# Fitting a helical minibinder to a CBS domain protein

The target is a CBS domain-containing protein from Paraburkholderia, and the sequence used may be just one domain of it. Its site consists mainly of two helices and their neighboring loops.

Target sequence: MVAVSEIMTRVPVKLAPADSMQRAAELMHALDVSAIPVCDSNVLVGMVTDRDVLFRGVSQGKNAHTVVSEVCTRNVKRCYEYDDVDTVRETMQAEQISRLPVVNRDQELVGIVSLGDLATWADKDTGDAPGPTSRQSVRVR

Starting design, a minibinder of 74 residues: MSAFEILKEWAEESEEGKEFYEKLKKFETIEDFKEFFEYAIENEAGKKIVYLAVEIPDFIEYIKEFKKKLEEEE

Computed backbone of the complex, before any changes:
Amino acid sequence: MVAVSEIMTRVPVKLAPADSMQRAAELMHALDVSAIPVCDSNVLVGMVTDRDVLFRGVSQGKNAHTVVSEVCTRNVKRCYEYDDVDTVRETMQAEQISRLPVVNRDQELVGIVSLGDLATWADKDTGDAPGPTSRQSVRVR
Amino acid sequence: MSAFEILKEWAEESEEGKEFYEKLKKFETIEDFKEFFEYAIENEAGKKIVYLAVEIPDFIEYIKEFKKKLEEEE
């Protein structure tokens, strides 16, 4: 059994609720990711996605100075640092989630995990060869 | 370099940009721009379009002017 904390990216880039939509867009572009966690102090409170920026921001006439709290997704799926890697991978695959925030028991953001990271880990130590299966493409960007 | 020049250069130099440019030329309404945004998100170009859409003040109006200027070149 391997915990998510063993493979997650530590010290992830994050936004504060009062950070601008411009800052969110800059980070998405610079880091080549489609979603950035939003934290109030250290507590995960939301996620800003490229879809949020375009459809809840730009399409509604909001500008670059709009704070991310106005456009972010608040019901954010997350996992815990002690969660089992295989369980998390299965959940992310089933829900078509490419990046998942990792929190501690106080709901503070401690990492982020991608399907790519989990797939690479699984290939190192799996000897099973299940029958042919369809897999969704993983979008890490 | 202006946002117009960045968008035009990207549209001329990449296969993804050429496709966005052709779709952009057909957009006339706010509903067309929503479909354009959906296309951008689905095609890995979404991060660049998000960046441009936020950096350009009044992006929807800018794109309408951009399209008009291109049509003037006949």

One target helix presents M21, Q22, A25, E26, M28 and H29. The other presents the charged D50 and R51 beside the hydrophobic V53, L54, F55 and V58. The binder faces them chiefly with its helices 3 and 4.

All structures here are computed, as is every verdict on whether binding rises, falls or holds; nothing is measured. Each mutant is compared with the baseline, meaning the best design up to that point.

## 1. I41->P and Y51->R

Binder I41, in helix 3, rests against target D50, R51, L54 and F55. Binder Y51, in helix 4, lies over target E26 and H29. When binding is evaluated, this pair of swaps is predicted to hurt it, and the baseline stays.

The mutant cannot be placed reliably on the target. Proline lacks the amide hydrogen that a helical hydrogen bond requires, so a distorted helix 3 is a plausible cause, although the two swaps are not separated.

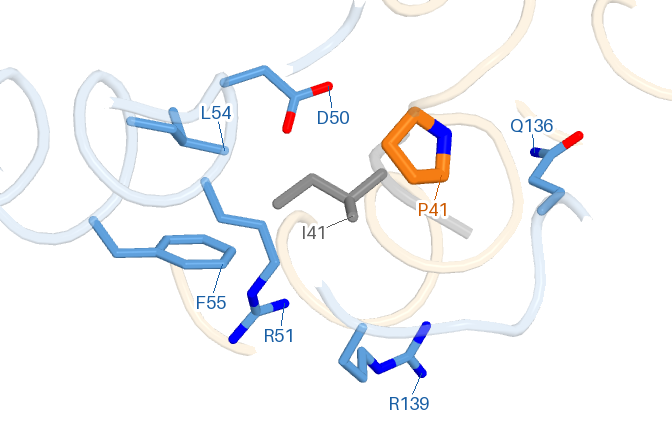
Binder I41->P near target D50, R51, L54 and F55, with the old side chain in gray, the new one in orange and target residues in blue. In every panel, a dashed line is a polar contact in that particular model; some don't hold up in repeat predictions, and the text doesn't count them.

## 2. K48->H and I60->M

Binder K48, in helix 4, only grazes target H29, while binder I60, in helix 5, has no lasting contact. With these swaps, the binder is expected to end up binding better, and both enter the baseline.

Binder H48 lies against target H29 and hydrogen-bonds to it; M60 still makes no regular contact. Elsewhere, the backbone of binder K47 gains a hydrogen bond to target D50 and binder V50 reaches target M28, while binder E55 loses its packing against target Q22. A compact ring that can donate or accept a hydrogen bond probably suits the target histidine better than a flexible lysine, though M60 may contribute too.

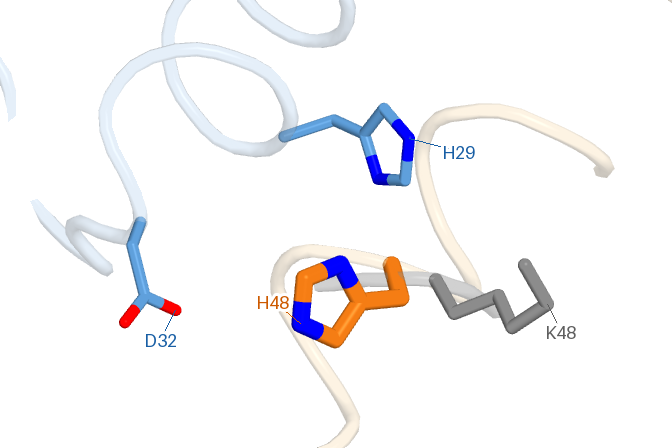
Binder K48->H beside target H29 and D32.

## 3. I41->L, I49->L and Y51->F

Binder I41 now contacts target R51, L54 and F55. In helix 4, binder I49 brushes target L54, and Y51 covers target E26 and H29. The predicted outcome for engagement of the target is a loss, so none of the swaps is kept.

No dependable binding geometry emerges. Leucine branches farther from the backbone than isoleucine, and phenylalanine lacks the tyrosine hydroxyl. Any of these modest changes could spoil a close fit.

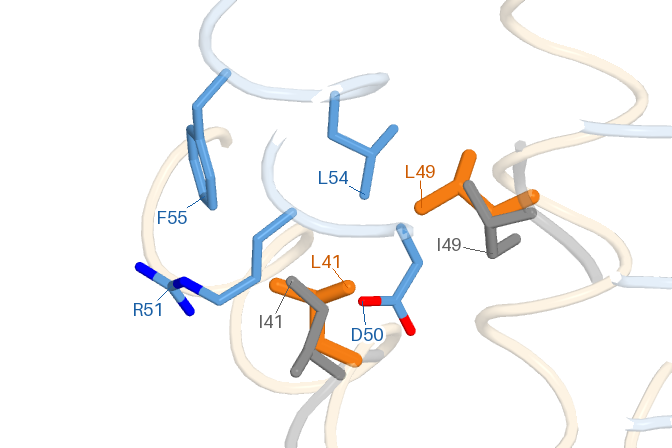
Binder I41->L and I49->L with target D50, R51, L54 and F55.

## 4. F37->V and V54->L

Binder F37, in helix 3, sits on target L54, F55 and V58. Binder V54, in helix 4, nestles among target M21, Q22, A25 and A64. The model indicates impaired binding for this mutant, which is set aside.

Its position on the target is uncertain. Valine may cover too little of the hydrophobic patch under the ring, leucine may crowd the other recess, or both may apply.

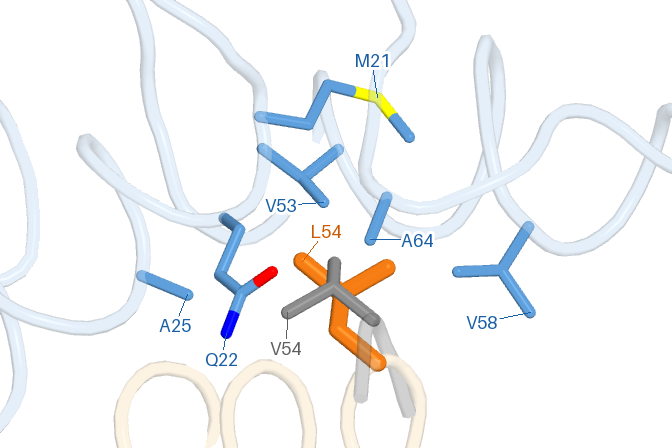
Binder V54->L among target M21, Q22, A25 and A64.

## 5. E44->W and V50->L

Binder E44 lies in the loop between helices 3 and 4, with no consistent target contact. Binder V50, in helix 4, is surrounded by target A25, M28, D50, V53 and L54. Owing to the two swaps, the modelled complex weakens greatly, and the baseline is unchanged.

The model finds no convincing arrangement of the partners. Binder position 50 is already enclosed, so a longer side chain could push the helix away, although the bulky loop tryptophan may also interfere.

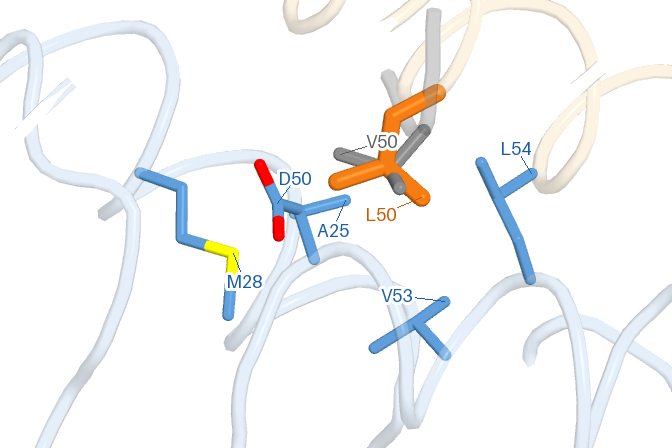
Binder V50->L amid target A25, M28, D50, V53 and L54.

## 6. E44->D and V50->F

Binder E44, which has no regular partner, is shortened, while V50, between the two target helices, becomes aromatic. The computed call is far worse, and neither swap is retained.

Again there is no trustworthy placement. The loop swap is mild this time, yet the predicted loss is again large, which points toward excess bulk at binder position 50 without proving it.

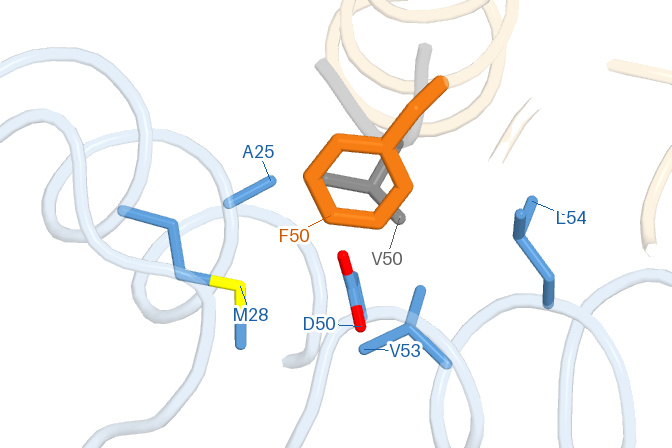
Binder V50->F amid target A25, M28, D50, V53 and L54.

## 7. I41->F and E44->L

Binder I41 leans on target R51, L54 and F55, whereas binder E44 holds no lasting contact. On evaluation, the swaps are predicted to hurt binding badly, and both are dropped.

The mutant has no well-defined position on the target. A rigid ring may not fit the space that isoleucine occupies. Binder E44 has also changed in the two preceding mutants, however, so a role for that loop residue cannot be excluded.

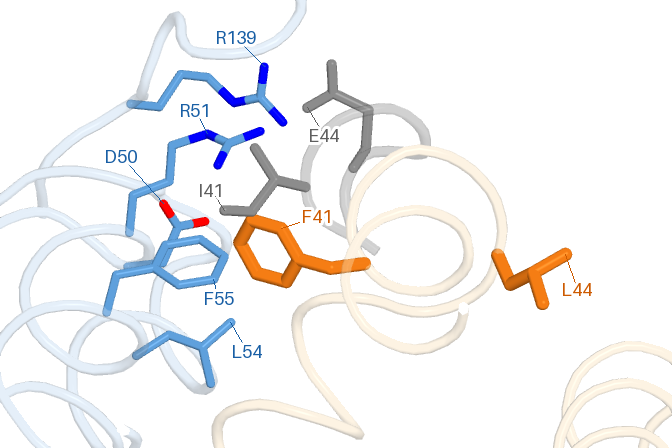
Binder I41->F and E44->L near target D50, R51, L54, F55 and R139.

## 8. K47->P, V50->A and Y51->R

In helix 4, binder K47 contacts target M28, D32 and V33. It forms a salt bridge with that D32 and a hydrogen bond to its backbone, while its own backbone bonds to target D50. Binder V50 touches target A25, M28, D50, V53 and L54, and binder Y51 meets target E26 and H29. With all three swapped, the binder is expected to bind about as well as before, so the baseline stands.

Binder P47 gives up the polar bonds and rests on target M28 and D50. Binder A50 retains target D50, V53 and L54, binder R51 touches target H29, and binder I49 settles against target L54. Proline is often tolerated near the start of a helix, and closer nonpolar packing may offset the lost bonds.

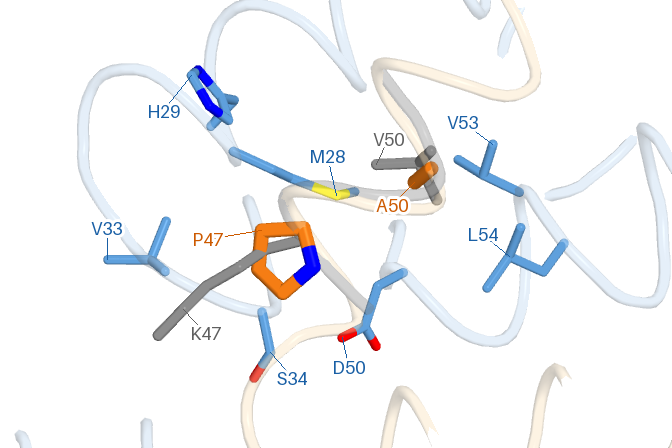
Binder K47->P and V50->A with target M28, V33, D50, V53 and L54.

## 9. V54->A and P57->Y

Binder V54 contacts target M21, Q22, A25 and A64, and binder P57, in the loop after helix 4, skims target N63. The computed result for target engagement is a loss, and the swaps are discarded.

No reliable complex is obtained. Both a larger and a smaller residue at binder position 54 have now appeared in poorer mutants, suggesting a valine-sized recess. Removing the proline could equally unsettle the loop.

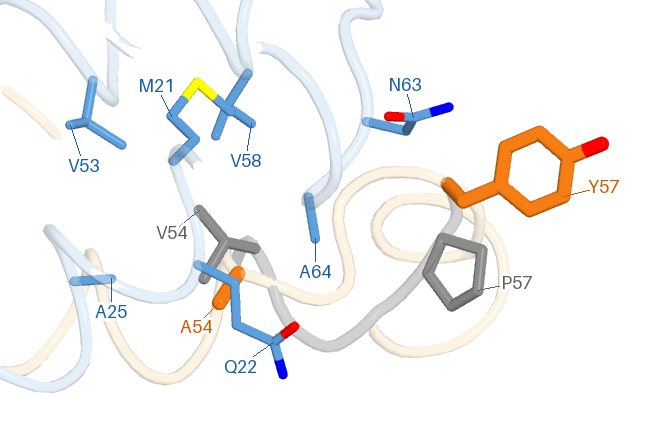
Binder V54->A and P57->Y near target M21, Q22, A25, N63 and A64.

## 10. F37->L and F59->Y

Binder F37 covers target L54, F55 and V58, and binder F59, in helix 5, also touches target V58. The model reports severely impaired binding, leaving the baseline in place.

How this mutant would sit remains unresolved. Leucine lacks the broad face of the ring, and tyrosine brings a hydroxyl toward nonpolar surroundings. Either could disturb the cover over this patch.

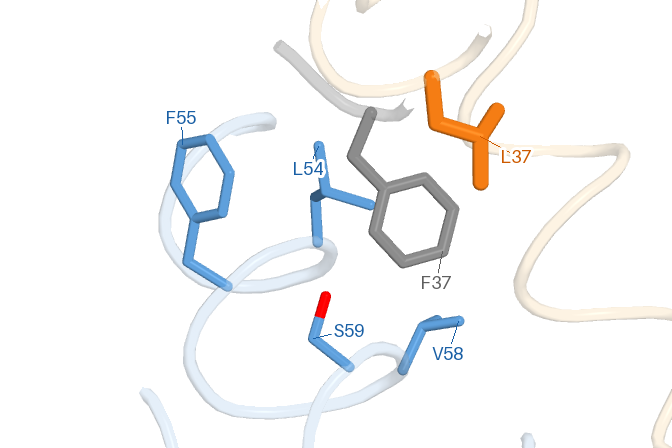
Binder F37->L facing target L54, F55, V58 and S59.

## 11. K47->P, V50->A and L52->I

Binder K47 still contacts target M28, D32 and V33 and makes polar bonds to target D32 and D50. Binder V50 lies between the target helices, while L52, also in helix 4, has no regular target partner. Owing to these swaps, the complex is predicted to strengthen, and all three join the baseline.

As in mutant 8, binder P47 rests on target M28 and D50, and binder A50 on target D50, V53 and L54. Binder I49 again meets target L54, and binder K34 now reaches target S59. Binder I52 stays out of the interface. The small alanine may let helix 4 seat closely. The advantage over mutant 8 could come from adding I52 or from keeping Y51, and the contacts do not decide between them.

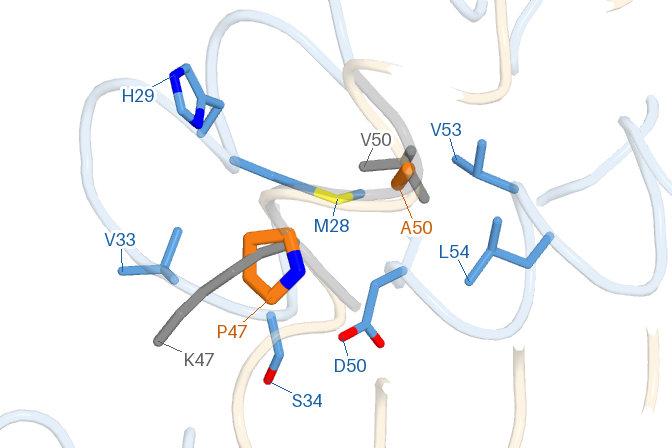
Binder K47->P and V50->A near target M28, H29, D50, V53 and L54.

## 12. F37->I and E44->G

Binder F37 spans target L54, F55 and V58, while E44 in the binder loop has no settled contact. The predicted call for this pair is worse, and the baseline holds.

Binder I37 keeps target L54 and F55 but loses V58, and binder G44 only brushes target D32 and R141. Binder F33 gains target V58 and S59, and binder E38 gains target F55. Meanwhile, binder I41 loses target L54 and F55, and binder K34 loses target S59. Helix 3 seems to shift, perhaps because the ring is gone or because glycine loosens the loop.

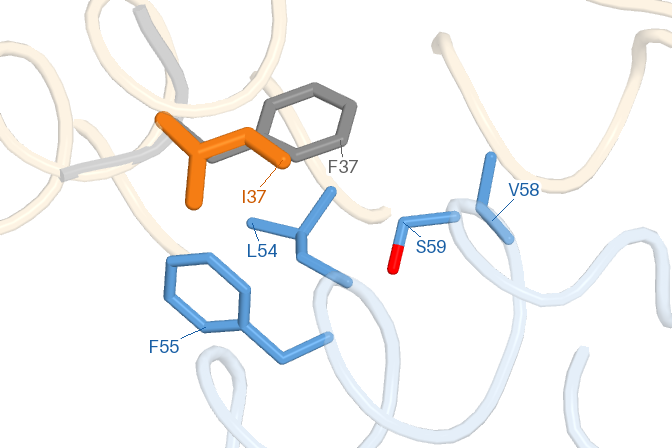
Binder F37->I facing target L54, F55, V58 and S59.

## 13. F27->L and Y51->R

Binder F27 occupies a loop and has no lasting target contact, while binder Y51 lies across target E26 and H29. Evaluation predicts that the swaps help binding, and both are carried forward.

Binder R51 contacts the same target residues as the tyrosine, and L27 remains outside the interface. A positive charge plausibly suits target E26, though no salt bridge appears here. The same arginine occurs in the poorer mutant 1 and the neutral mutant 8, so any benefit may depend on its companions.

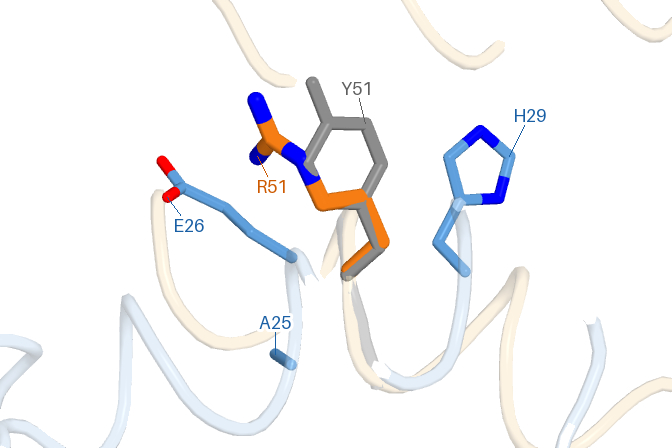
Binder Y51->R beside target A25, E26 and H29.

## 14. I41->V and K64->E

Binder I41 bears on target R51, L54 and F55, and binder K64, in helix 5, makes no regular contact. After these swaps, the binder is expected to bind much as before, and the baseline is retained.

Binder V41 only lightly touches target D50, R51, L54 and F55, and binder E64 finds no partner. Binder V54 picks up a contact with target A64. Valine shares the branching of isoleucine next to the backbone, which may explain why it is tolerated when mutants carrying proline, leucine or phenylalanine here fare worse.

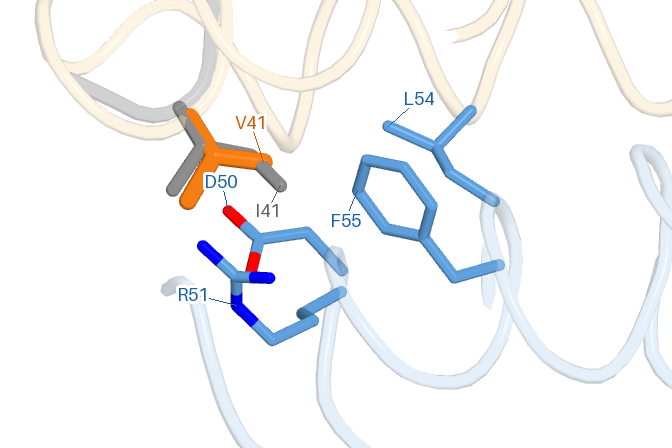
Binder I41->V with target D50, R51, L54 and F55.

## 15. F20->Y and L70->I

Neither binder F20, in helix 2, nor binder L70, in helix 5, is in sustained contact with the target. The predicted outcome for engagement is an improvement, and both swaps pass into the baseline.

The new residues also stay clear of the target, and binder F37 loses its contact with target V58. The contacts do not explain the gain; an effect on the binder's own fold is one possibility.

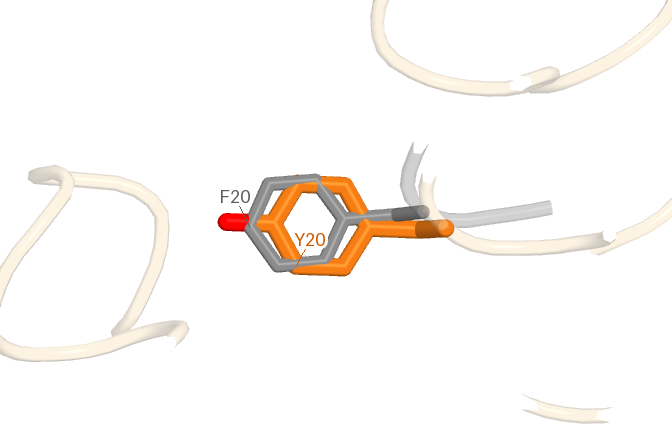
Binder F20->Y, with no target residue near enough to draw.

## 16. E12->D and Y62->N

Binder E12, in helix 1, and binder Y62, in helix 5, both lack lasting target contacts. The model indicates improved binding, and this mutant becomes the baseline.

Neither new side chain engages the target, but binder R51 now forms a salt bridge with target E26. That pairing may contribute, though the contacts do not show how these swaps would bring it about.

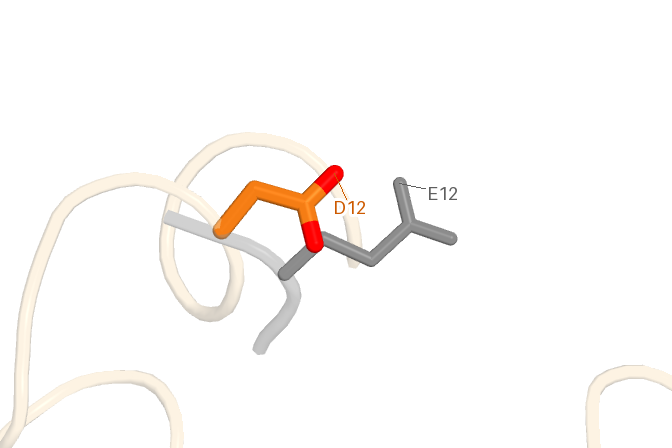
Binder E12->D, with no target residue close enough to show.

## The resulting design

Mutant 16 is the best overall. It is predicted to bind far better than the starting design, with a confidently modelled interface. It carries E12->D, F20->Y, F27->L, K47->P, K48->H, V50->A, Y51->R, L52->I, I60->M, Y62->N and L70->I.

Final sequence: MSAFEILKEWADESEEGKEYYEKLKKLETIEDFKEFFEYAIENEAGPHIARIAVEIPDFMENIKEFKKKIEEEE

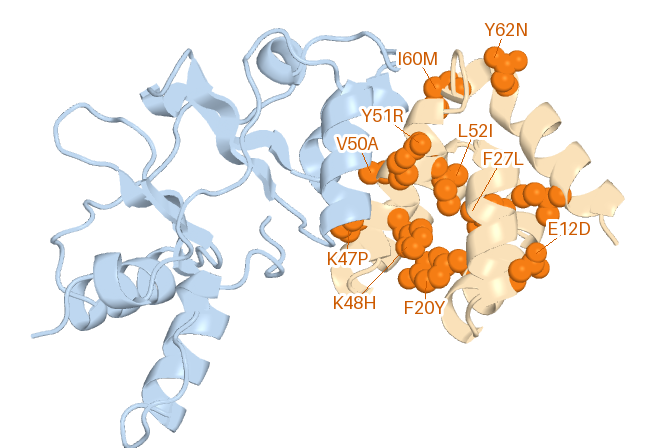
The whole final complex, with the target in pale blue, the binder in pale orange and side chains that differ from the start as orange spheres.

## What this target wants from a binder

The predictions favor hydrophobic cover over target L54, F55 and V58. Binder F37 and I41 lie on the first two, aided by K34 and I49, while binder A53 and F59 cover target V58. An aromatic ring appears best at binder position 37, and isoleucine or valine at 41. Along helix 4, the predictions favor compact residues: binder P47 against target M28 and D50, binder A50 against target V53 and L54, and binder V54 against target M21 and A25.

Around this center, the favored design has complementary polar groups. Binder H48 hydrogen-bonds to target H29, and binder E55 to target Q22. Salt bridges join binder R51 to target E26 and binder E38 to target R51, and the backbone of binder E44 bonds to target R139. Binder E55 remains near the like charge of target E26, a possible liability that no mutant tests.

The predictions disfavor anything larger than valine at binder position 50, aliphatic replacements for F37, proline, leucine or phenylalanine at 41, and resizing V54. Every mutant that alters binder E44 also fares worse. Because the swaps always come in groups, these preferences are inferences, and some predicted gains arise from swaps that make no direct contact with the target.